# Antibody Fv design against a Streptomyces XRE family transcriptional regulator

Target, an XRE family transcriptional regulator from an unclassified Streptomyces: MSTQRETTAEDRAHRDTAELGIPEIARFLQEQFSQRTVAYVAGIEDAKQVGRWCRGQNNPRFDSEFRLRTAFQVFRYIEECENRHVARAWMMGMNPQLEDSSPLQAIADDHFKEVMAAARSYRQGDL

Starting Fv, with heavy (HC) and light (LC) chains each numbered sequentially: VH: EVQLVQSGAEVKKPGASVKVSCKASGFSKTVGIYHWVRQRPGQGLEWIGWINSIFLFPMFDPKFQGKARITVDASISTAYLELSRLRSDDTAVYYCSRKVLKYWGQGTLVTVSS VL: AVVMTQTPLSLPVTLGQPASISCKSSQSRLYSRGKPYLNWFQQRPGQSPKRLIYLLSKRDSGVPDRFSGSGSGTDFTLKISRVEAEDLGVYYCWQILFLLITFGQGTKLEIK

Co-folded model of the target and the binder:
């Protein structure tokens, strides 16, 4: 029961992410965290580039886009079982499963499998 | 050798504020999460909160919300705890900690007395 | 709110004998590898806390093998197989639940 429900929730988060354009994702992430934080997650030095993505003026490179989409997907996955404030704190906070790193730091480092595993563990508890 | 070095003891009057510093050195990365924990005389440990120095985002135990402020100056690898509206029961040793509470500063005694 | 309850609060022991400290959590959550992020500190008199056990049962570096942690659900135990004089101090359980850190009240280990 819980495994099927979490798989369905993960599929919903993935679909929602896939259906949005990068400007919408970038605007959402900027609102939740900040322009500087979005630049950090994307792996770019020029935070003003995030503004250009938000306005649809250009597109991030594939690796930056993948990181942003992963951050959005994970955020929405946690938000669905909690709330937006908890999701924000979870993404920026200490995660014992990620040792000294936060989920956003792990995404910036391309540790996507580890972040997804941490998100599933958080949401499902006793798996 | 990793170290967390805290500022010296403070004596304050009720109603005042105090700012305790915690300088990190010897870590492979000094950015990341800093915790603050206190220990009142003869009592156990109380977690105050953390800050992620990359995102400048703090989180607090509810009983310290609005009382404590945690900040970071990343240029000098230093975190700060500020407590406002001090009362006598805020008298305690205040510790900073890193790496999921593995490494600890030496503690800073804050005494609040009239 | 999550409450961590330790028993006993004071534990007088004889050197060379075993000691056992109980910790109960009002709630439980398992994280990575099916283990709770339940931890133990040791605080010797006049010193900062020292992390002893993490992730339920893993000893931190430099911690003697006479210390062991175990448990399941909401019930956890720290054992010392043979108490030595340097083991005097206060022992705290703690864990991360709902993004917050919660400590037990502490158990003072003292020699009879």
């Amino acid at each position: 029961m819980s495994t099927q429900r979490e798989t369905t929730a993960e599929d919903r988060a993935h679909r929602d992410t896939a259906e949005l354009g990068i400007p919408e994702i970038a605007r959402f992430l900027q609102e939740q965290f900040s322009q500087r934080t979005v630049a950090y997650v994307a792996g770019i030095e020029d935070a003003k580039q995030v503004g250009r993505w938000c306005r649809g003026q250009n597109n991030p490179r594939f690796d930056s886009e993948f990181r942003l989409r992963t951050a959005f997907q994970v955020f929405r996955y946690i938000e669905e079982c909690e709330n937006r404030h908890v999701a924000r704190a979870w993404m920026m906070g200490m995660n014992p499963q990620l040792e000294d790193s936060s989920p956003l730091q792990a995404i910036a480092d391309d540790h996507f499998k580890e972040v997804m595993a941490a998100a599933r563990s958080y949401r499902q508890g006793d798996l | 050798e990793v170290q967390l070095v805290q500022s010296g003891a403070e004596v304050k009057k009720p109603g005042a504020s105090v700012k305790v510093s915690c300088k990190a050195s010897g870590f492979s990365k000094t950015v990341g999460i800093y915790h603050w924990v206190r220990q009142r005389p003869g009592q156990g440990l109380e977690w105050i909160g953390w800050i992620n120095s990359i995102f400048l985002f703090p989180m607090f135990d509810p009983k310290f919300q609005g009382k404590a402020r945690i900040t970071v100056d990343a240029s000098i690898s230093t975190a700060y705890l500020e407590l406002s509206r001090l009362r006598s029961d805020d008298t305690a040793v205040y510790y900073c900690s890193r790496k999921v509470l593995k490494y600890w500063g030496q503690g800073t005694l804050v005494t609040v007395s009239s | 709110a999550v409450v961590m309850t330790q028993t006993p609060l004071s534990l007088p022991v004889t050197l060379g004998q075993p000691a056992s400290i109980s910790c109960k959590s009002s709630q439980s959550r398992l994280y990575s590898r099916g283990k709770p992020y339940l931890n133990w500190f040791q605080q010797r008199p006049g010193q900062s806390p020292k992390r002893l056990i993490y992730l339920l049962s893993k000893r931190d570096s430099g911690v003697p093998d006479r210390f062991s942690g175990s448990g399941s659900g909401t019930d956890f135990t720290l054992k010392i197989s043979r108490v030595e004089a340097e083991d005097l101090g206060v022992y705290y359980c703690w864990q991360i639940l709902f993004l917050l850190i919660t400590f037990g009240q502490g158990t003072k280990l003292e020699i009879k």

All structures and binding effects described here were predicted by computation, not measured.

## LC P36N

Under LC P36N, predicted binding was essentially unaffected. The CDR-L1 proline had no steady target contact, and asparagine only grazed target D126 and L127, apparently too lightly to matter. The starting Fv remained the working design.

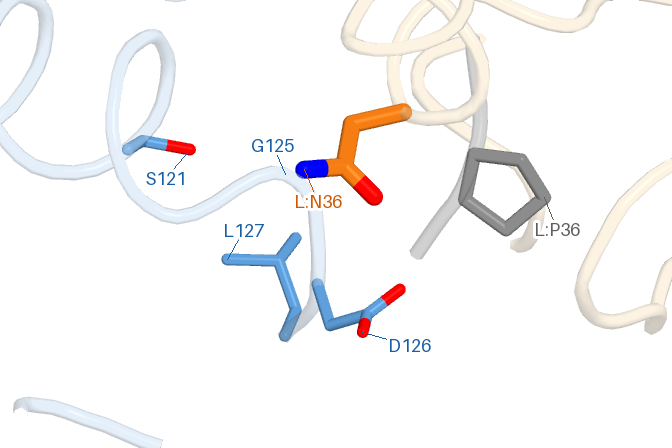
LC P36N near target S121, G125, D126 and L127, with the old side chain gray, the new one orange and target residues blue. In every panel, a dashed line is a polar contact in that particular model; a bond that most other predictions lack is treated as absent in the text.

## HC G32Q and HC I33A

In the HC G32Q and HC I33A variant, modelled recognition of the target was poorer. Both positions lie in CDR-H1. Glutamine hydrogen-bonded to target S102 and Q105, where glycine had made no steady contact, but alanine lost the isoleucine's packing on target G93 and M94. HC N52, I54 and F55 also let go of target Q105. The new polar contacts seemingly could not offset these losses, and the candidate was dropped.

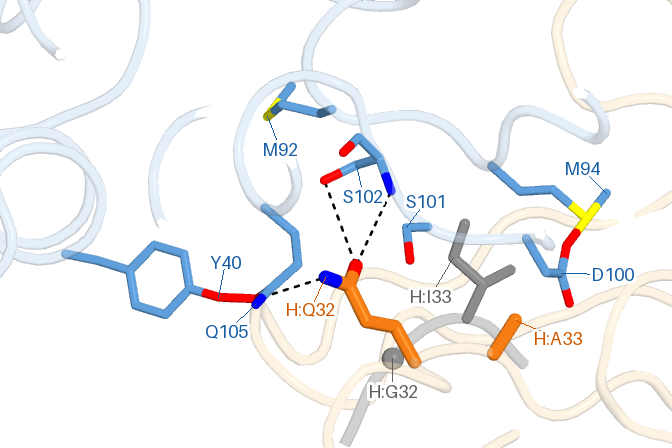
HC G32Q and I33A with target M92, M94, S102 and Q105.

## HC I54H and LC Y31Q

With HC I54H and LC Y31Q, affinity was expected to hold steady. In CDR-H2, histidine kept the isoleucine's contact with target Y40 but not with Q105. LC position 31, in CDR-L1, had no steady contact either way. Salt bridges rearranged: HC R98 replaced HC K99 as the partner of target D100, and HC K29 paired with target D109. Gains and losses may have cancelled, and neither replacement was kept.

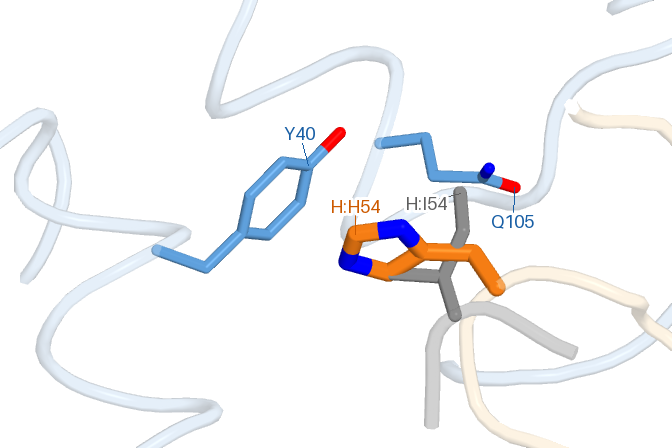
HC I54H beside target Y40 and Q105.

## HC I33A

Under HC I33A alone, predicted binding was far worse. The isoleucine had rested on target G93 and M94, and with alanine the complex could not be placed reliably. This suggested that the branched hydrophobic side chain anchored the Fv on that loop, beyond a methyl group's reach. Isoleucine stayed.

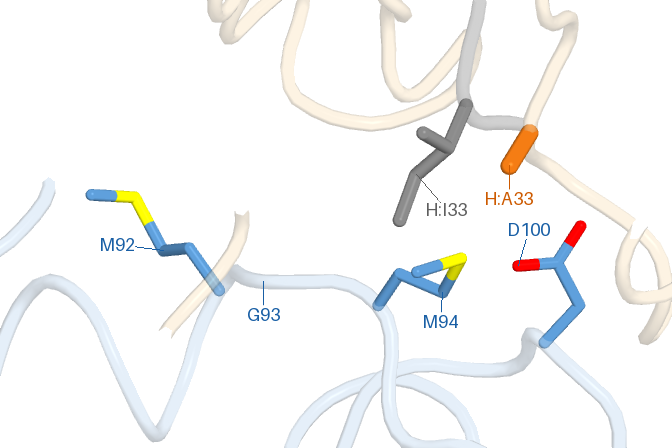
HC I33A near target M92, G93, M94 and D100.

## HC F55Y and LC R29G

In the HC F55Y and LC R29G variant, computed recognition was much poorer. The CDR-H2 phenylalanine had nestled among target T37, Y40, M92, L104 and Q105. Tyrosine hydrogen-bonded to target S102 but lost Y40 and Q105. The pose shifted, and the salt bridge between HC K99 and target D100 broke.

The added hydroxyl may have fitted this largely hydrophobic pocket badly. LC position 29 had no steady contact, but glycine could have loosened CDR-L1, so the cause stayed uncertain. Both replacements were discarded.

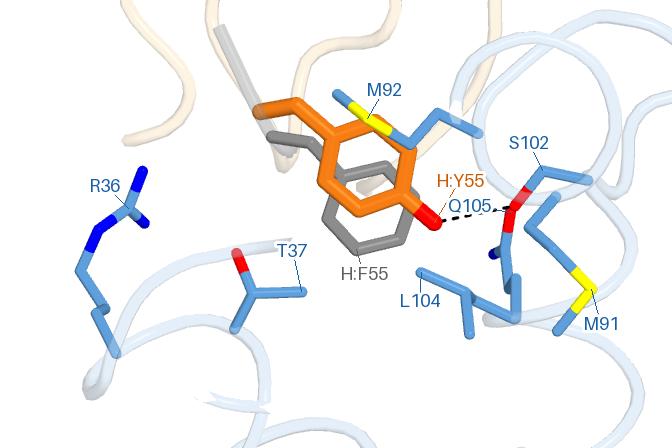
HC F55Y among target T37, M92, S102, L104 and Q105.

## HC I33R and LC Y37M

With HC I33R and LC Y37M, affinity was expected to fall sharply. No dependable pose emerged. The candidate gave up the isoleucine on target G93 and M94 and the CDR-L1 aromatic ring on target P96 and Q97. A long, charged arginine plausibly suited that nonpolar spot badly, though the replacements could not be judged separately. The working design was unchanged.

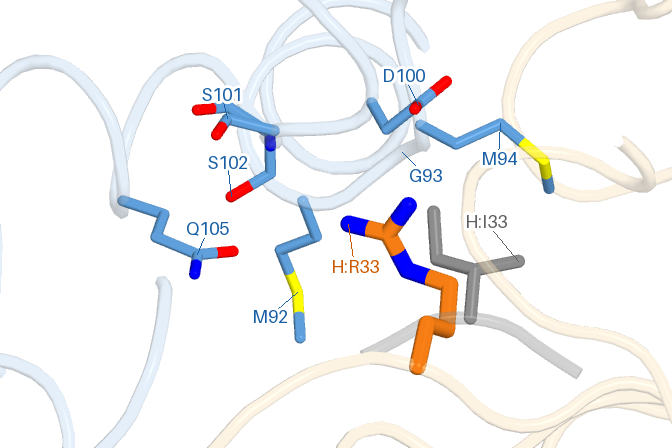
HC I33R near target M92, G93, M94 and D100.

## LC L97H

Under LC L97H, predicted binding was better. Neither side chain at this CDR-L3 position touched the target steadily, so the effect was presumably indirect. Neighboring LC F98 gained packing on target V86 and W90 while LC L99 left W90, hinting that the loop had resettled against that helix. HC K29 also formed a salt bridge with target D109. This candidate became the working design.

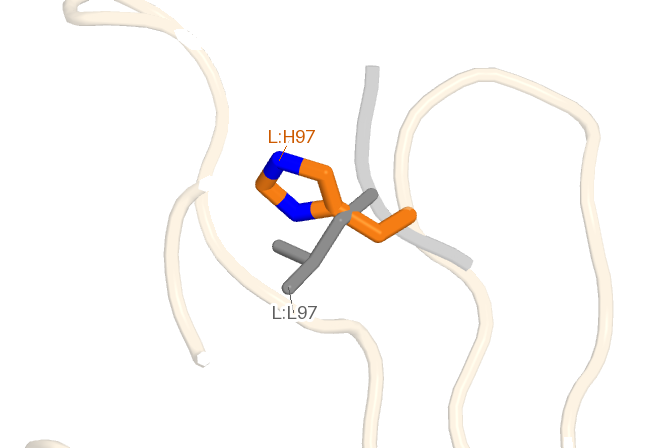
LC L97H, with no target residue close enough to be drawn.

## HC F55W

In the HC F55W variant, modelled recognition was far poorer. Tryptophan retained the phenylalanine's packing on target T37, Y40, M92 and L104, reached S102 and Q105, and hydrogen-bonded to the M92 backbone. These contacts did not explain the decline. Together with the tyrosine candidate, the result suggested a pocket intolerant of larger, more polar rings. Phenylalanine was retained.

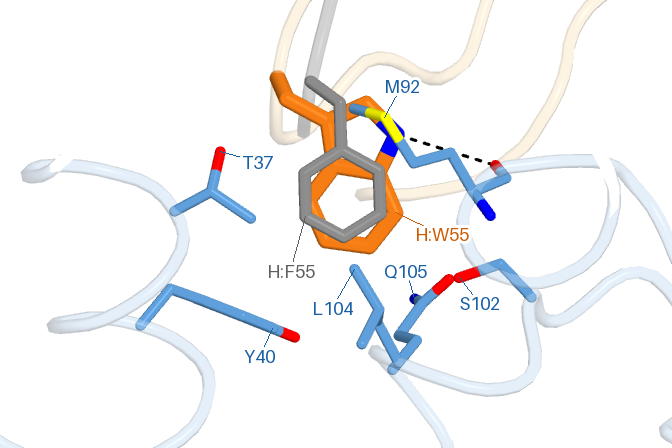
HC F55W among target T37, Y40, M92, S102, L104 and Q105.

## LC P36N and LC I96F

With LC P36N and LC I96F, affinity was expected to rise. In CDR-L3, phenylalanine lay against target M94 and P96 as isoleucine had, perhaps covering them more fully with its flat ring. Asparagine again only brushed target D126, but nearby LC G34 gained a backbone-to-backbone hydrogen bond with target Y122. LC F98 lost target W90.

LC P36N had been neutral earlier, but LC I96F was never tried alone, so cooperation remained possible. Both entered the working design.

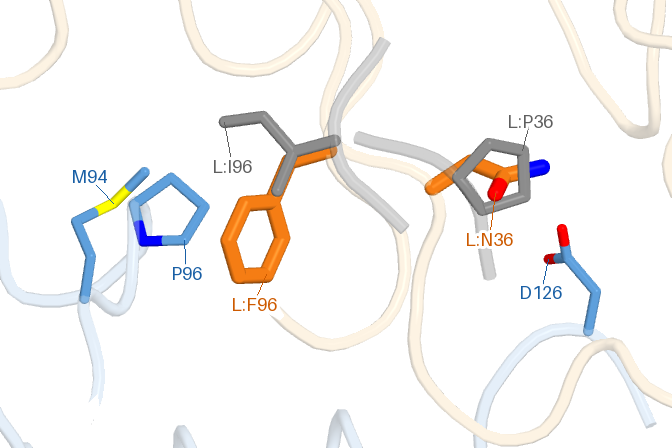
LC I96F and P36N with target M94, P96 and D126.

## HC I54L

Under HC I54L, predicted binding was about the same. Leucine packed on target Y40 and Q105 just as its isomer had, and small contact changes elsewhere brought no net benefit. The position appeared tolerant of side-chain shape, and isoleucine was left in place.

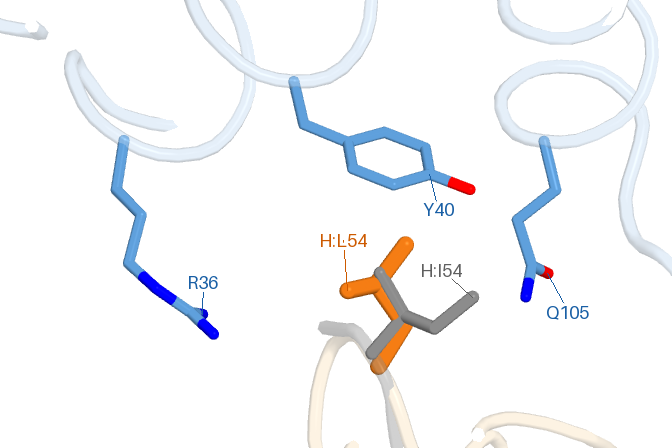
HC I54L beside target R36, Y40 and Q105.

## HC H35F and LC Y37D

In the HC H35F and LC Y37D variant, computed recognition was much poorer. Phenylalanine preserved the CDR-H1 histidine's contact with target M94. Aspartate still touched target P96 but lost the tyrosine's packing and hydrogen bond with Q97, and LC G34 lost its bond to target Y122.

Exchanging a ring for a short carboxylate beside an acidic target loop was a plausible cause, although HC H35F could have contributed. Neither was carried forward.

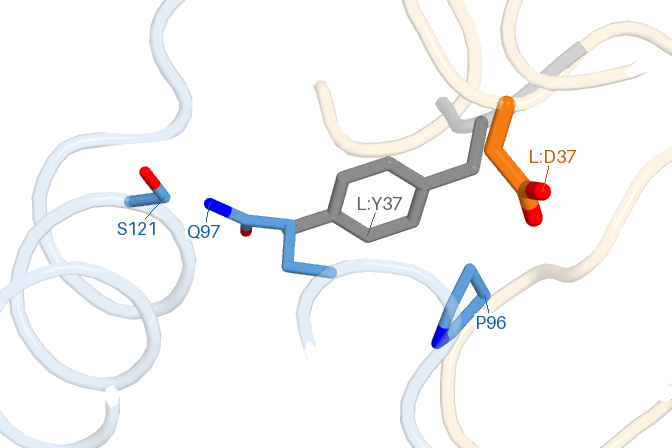
LC Y37D near target P96, Q97 and S121.

## HC G32N and LC L38R

With HC G32N and LC L38R, affinity was expected to increase. Asparagine packed on target Q105, which glycine had only skimmed. In CDR-L1, arginine came within slight reach of target D126, where leucine had no steady contact, possibly adding charge attraction.

HC V100 gained a backbone hydrogen bond to target D100, and LC K35 settled on target S121, while HC K29 lost target D109 and HC I54 lost target Q105. The benefit could not be assigned to either replacement, and both joined the working design.

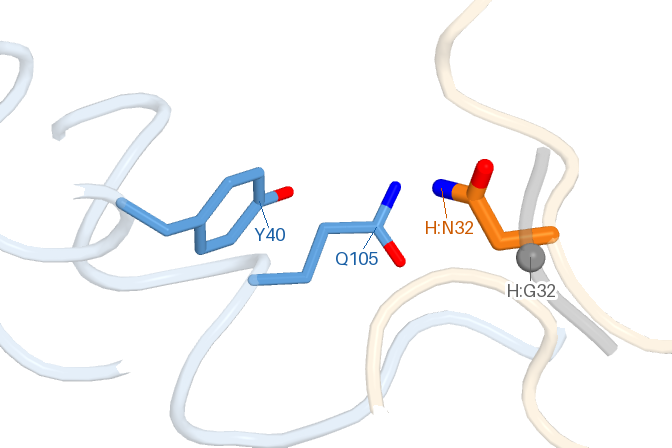
HC G32N beside target Y40 and Q105.

## HC K99R and LC R33D

Under HC K99R and LC R33D, predicted binding was far worse. In CDR-H3, arginine kept the lysine's backbone hydrogen bond to target D100 and added a salt bridge with E99.

LC R33, despite lying near the positive target R5 and R123, had formed a salt bridge with target E6, packed on C81 and hydrogen-bonded to the R123 backbone. Aspartate kept none of this, and adjacent LC G34, K35 and N36 lost contacts too. The charge reversal probably detached CDR-L1, though it was not tested alone. The candidate was set aside.

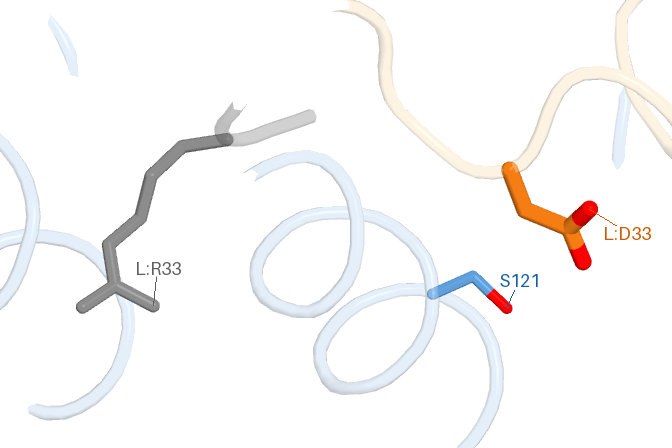
LC R33D near target S121, with the old binder laid onto the new pose.

## LC S32R and LC F98L

In the LC S32R and LC F98L variant, modelled recognition was intact. The CDR-L1 serine had only glanced off target G125 and D126, and arginine found no steady partner. In CDR-L3, leucine kept the phenylalanine's packing on target Y122 but lost V86, apparently a dispensable contact. Neither replacement was adopted.

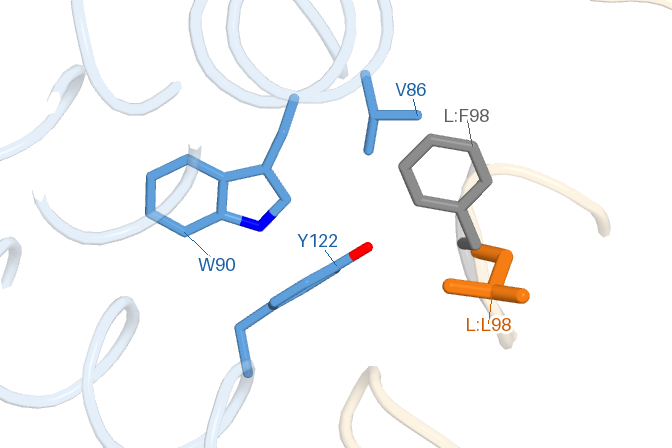
LC F98L near target V86, W90 and Y122.

## The final design

The best design carried HC G32N and LC P36N, L38R, I96F and L97H. It was predicted to bind far better than the starting Fv, with a confidently modelled interface.

Final sequence: VH: EVQLVQSGAEVKKPGASVKVSCKASGFSKTVNIYHWVRQRPGQGLEWIGWINSIFLFPMFDPKFQGKARITVDASISTAYLELSRLRSDDTAVYYCSRKVLKYWGQGTLVTVSS VL: AVVMTQTPLSLPVTLGQPASISCKSSQSRLYSRGKNYRNWFQQRPGQSPKRLIYLLSKRDSGVPDRFSGSGSGTDFTLKISRVEAEDLGVYYCWQFHFLLITFGQGTKLEIK

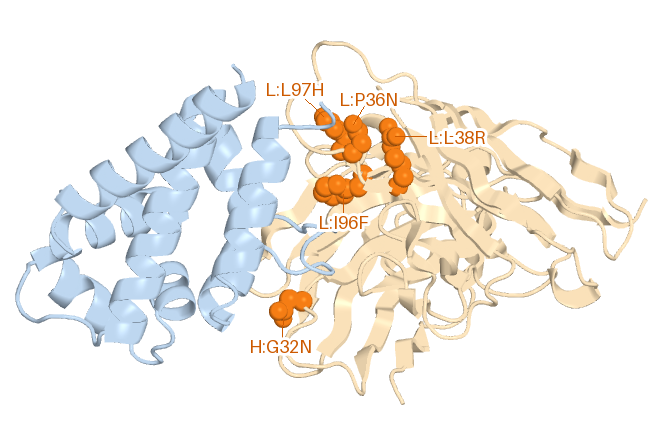
The final complex, with the target pale blue, the binder pale orange and side chains that differ from the start shown as orange spheres.

## What the predictions favored

The predictions favored nonpolar and aromatic cover over the target loop from G93 to Q97. HC I33, H35, W50 and V100 and LC F96 surrounded target M94, while LC Y37 packed on target P96 and hydrogen-bonded to Q97. The pocket formed by target T37, Y40, M92 and L104 appeared to suit phenylalanine at HC 55.

Polar contacts flanked this core: HC N52 with the target M92 backbone, CDR-H3 backbone bonds with target D100, and HC N32 against target Q105. LC R33 through N36 held the target's C-terminal stretch, with the arginine also pairing with target E6. LC H97 seemed to help indirectly, while HC 54 and LC 98 tolerated the alternatives tried.

The clearest replacements to avoid were alanine at HC 33 and tryptophan at HC 55. Arginine at HC 33, tyrosine at HC 55, aspartate at LC 33 and loss of the LC 37 ring were also disfavored, though each was seen only in combination. Added hydrogen bonds or salt bridges did not rescue predicted affinity when these positions were disturbed.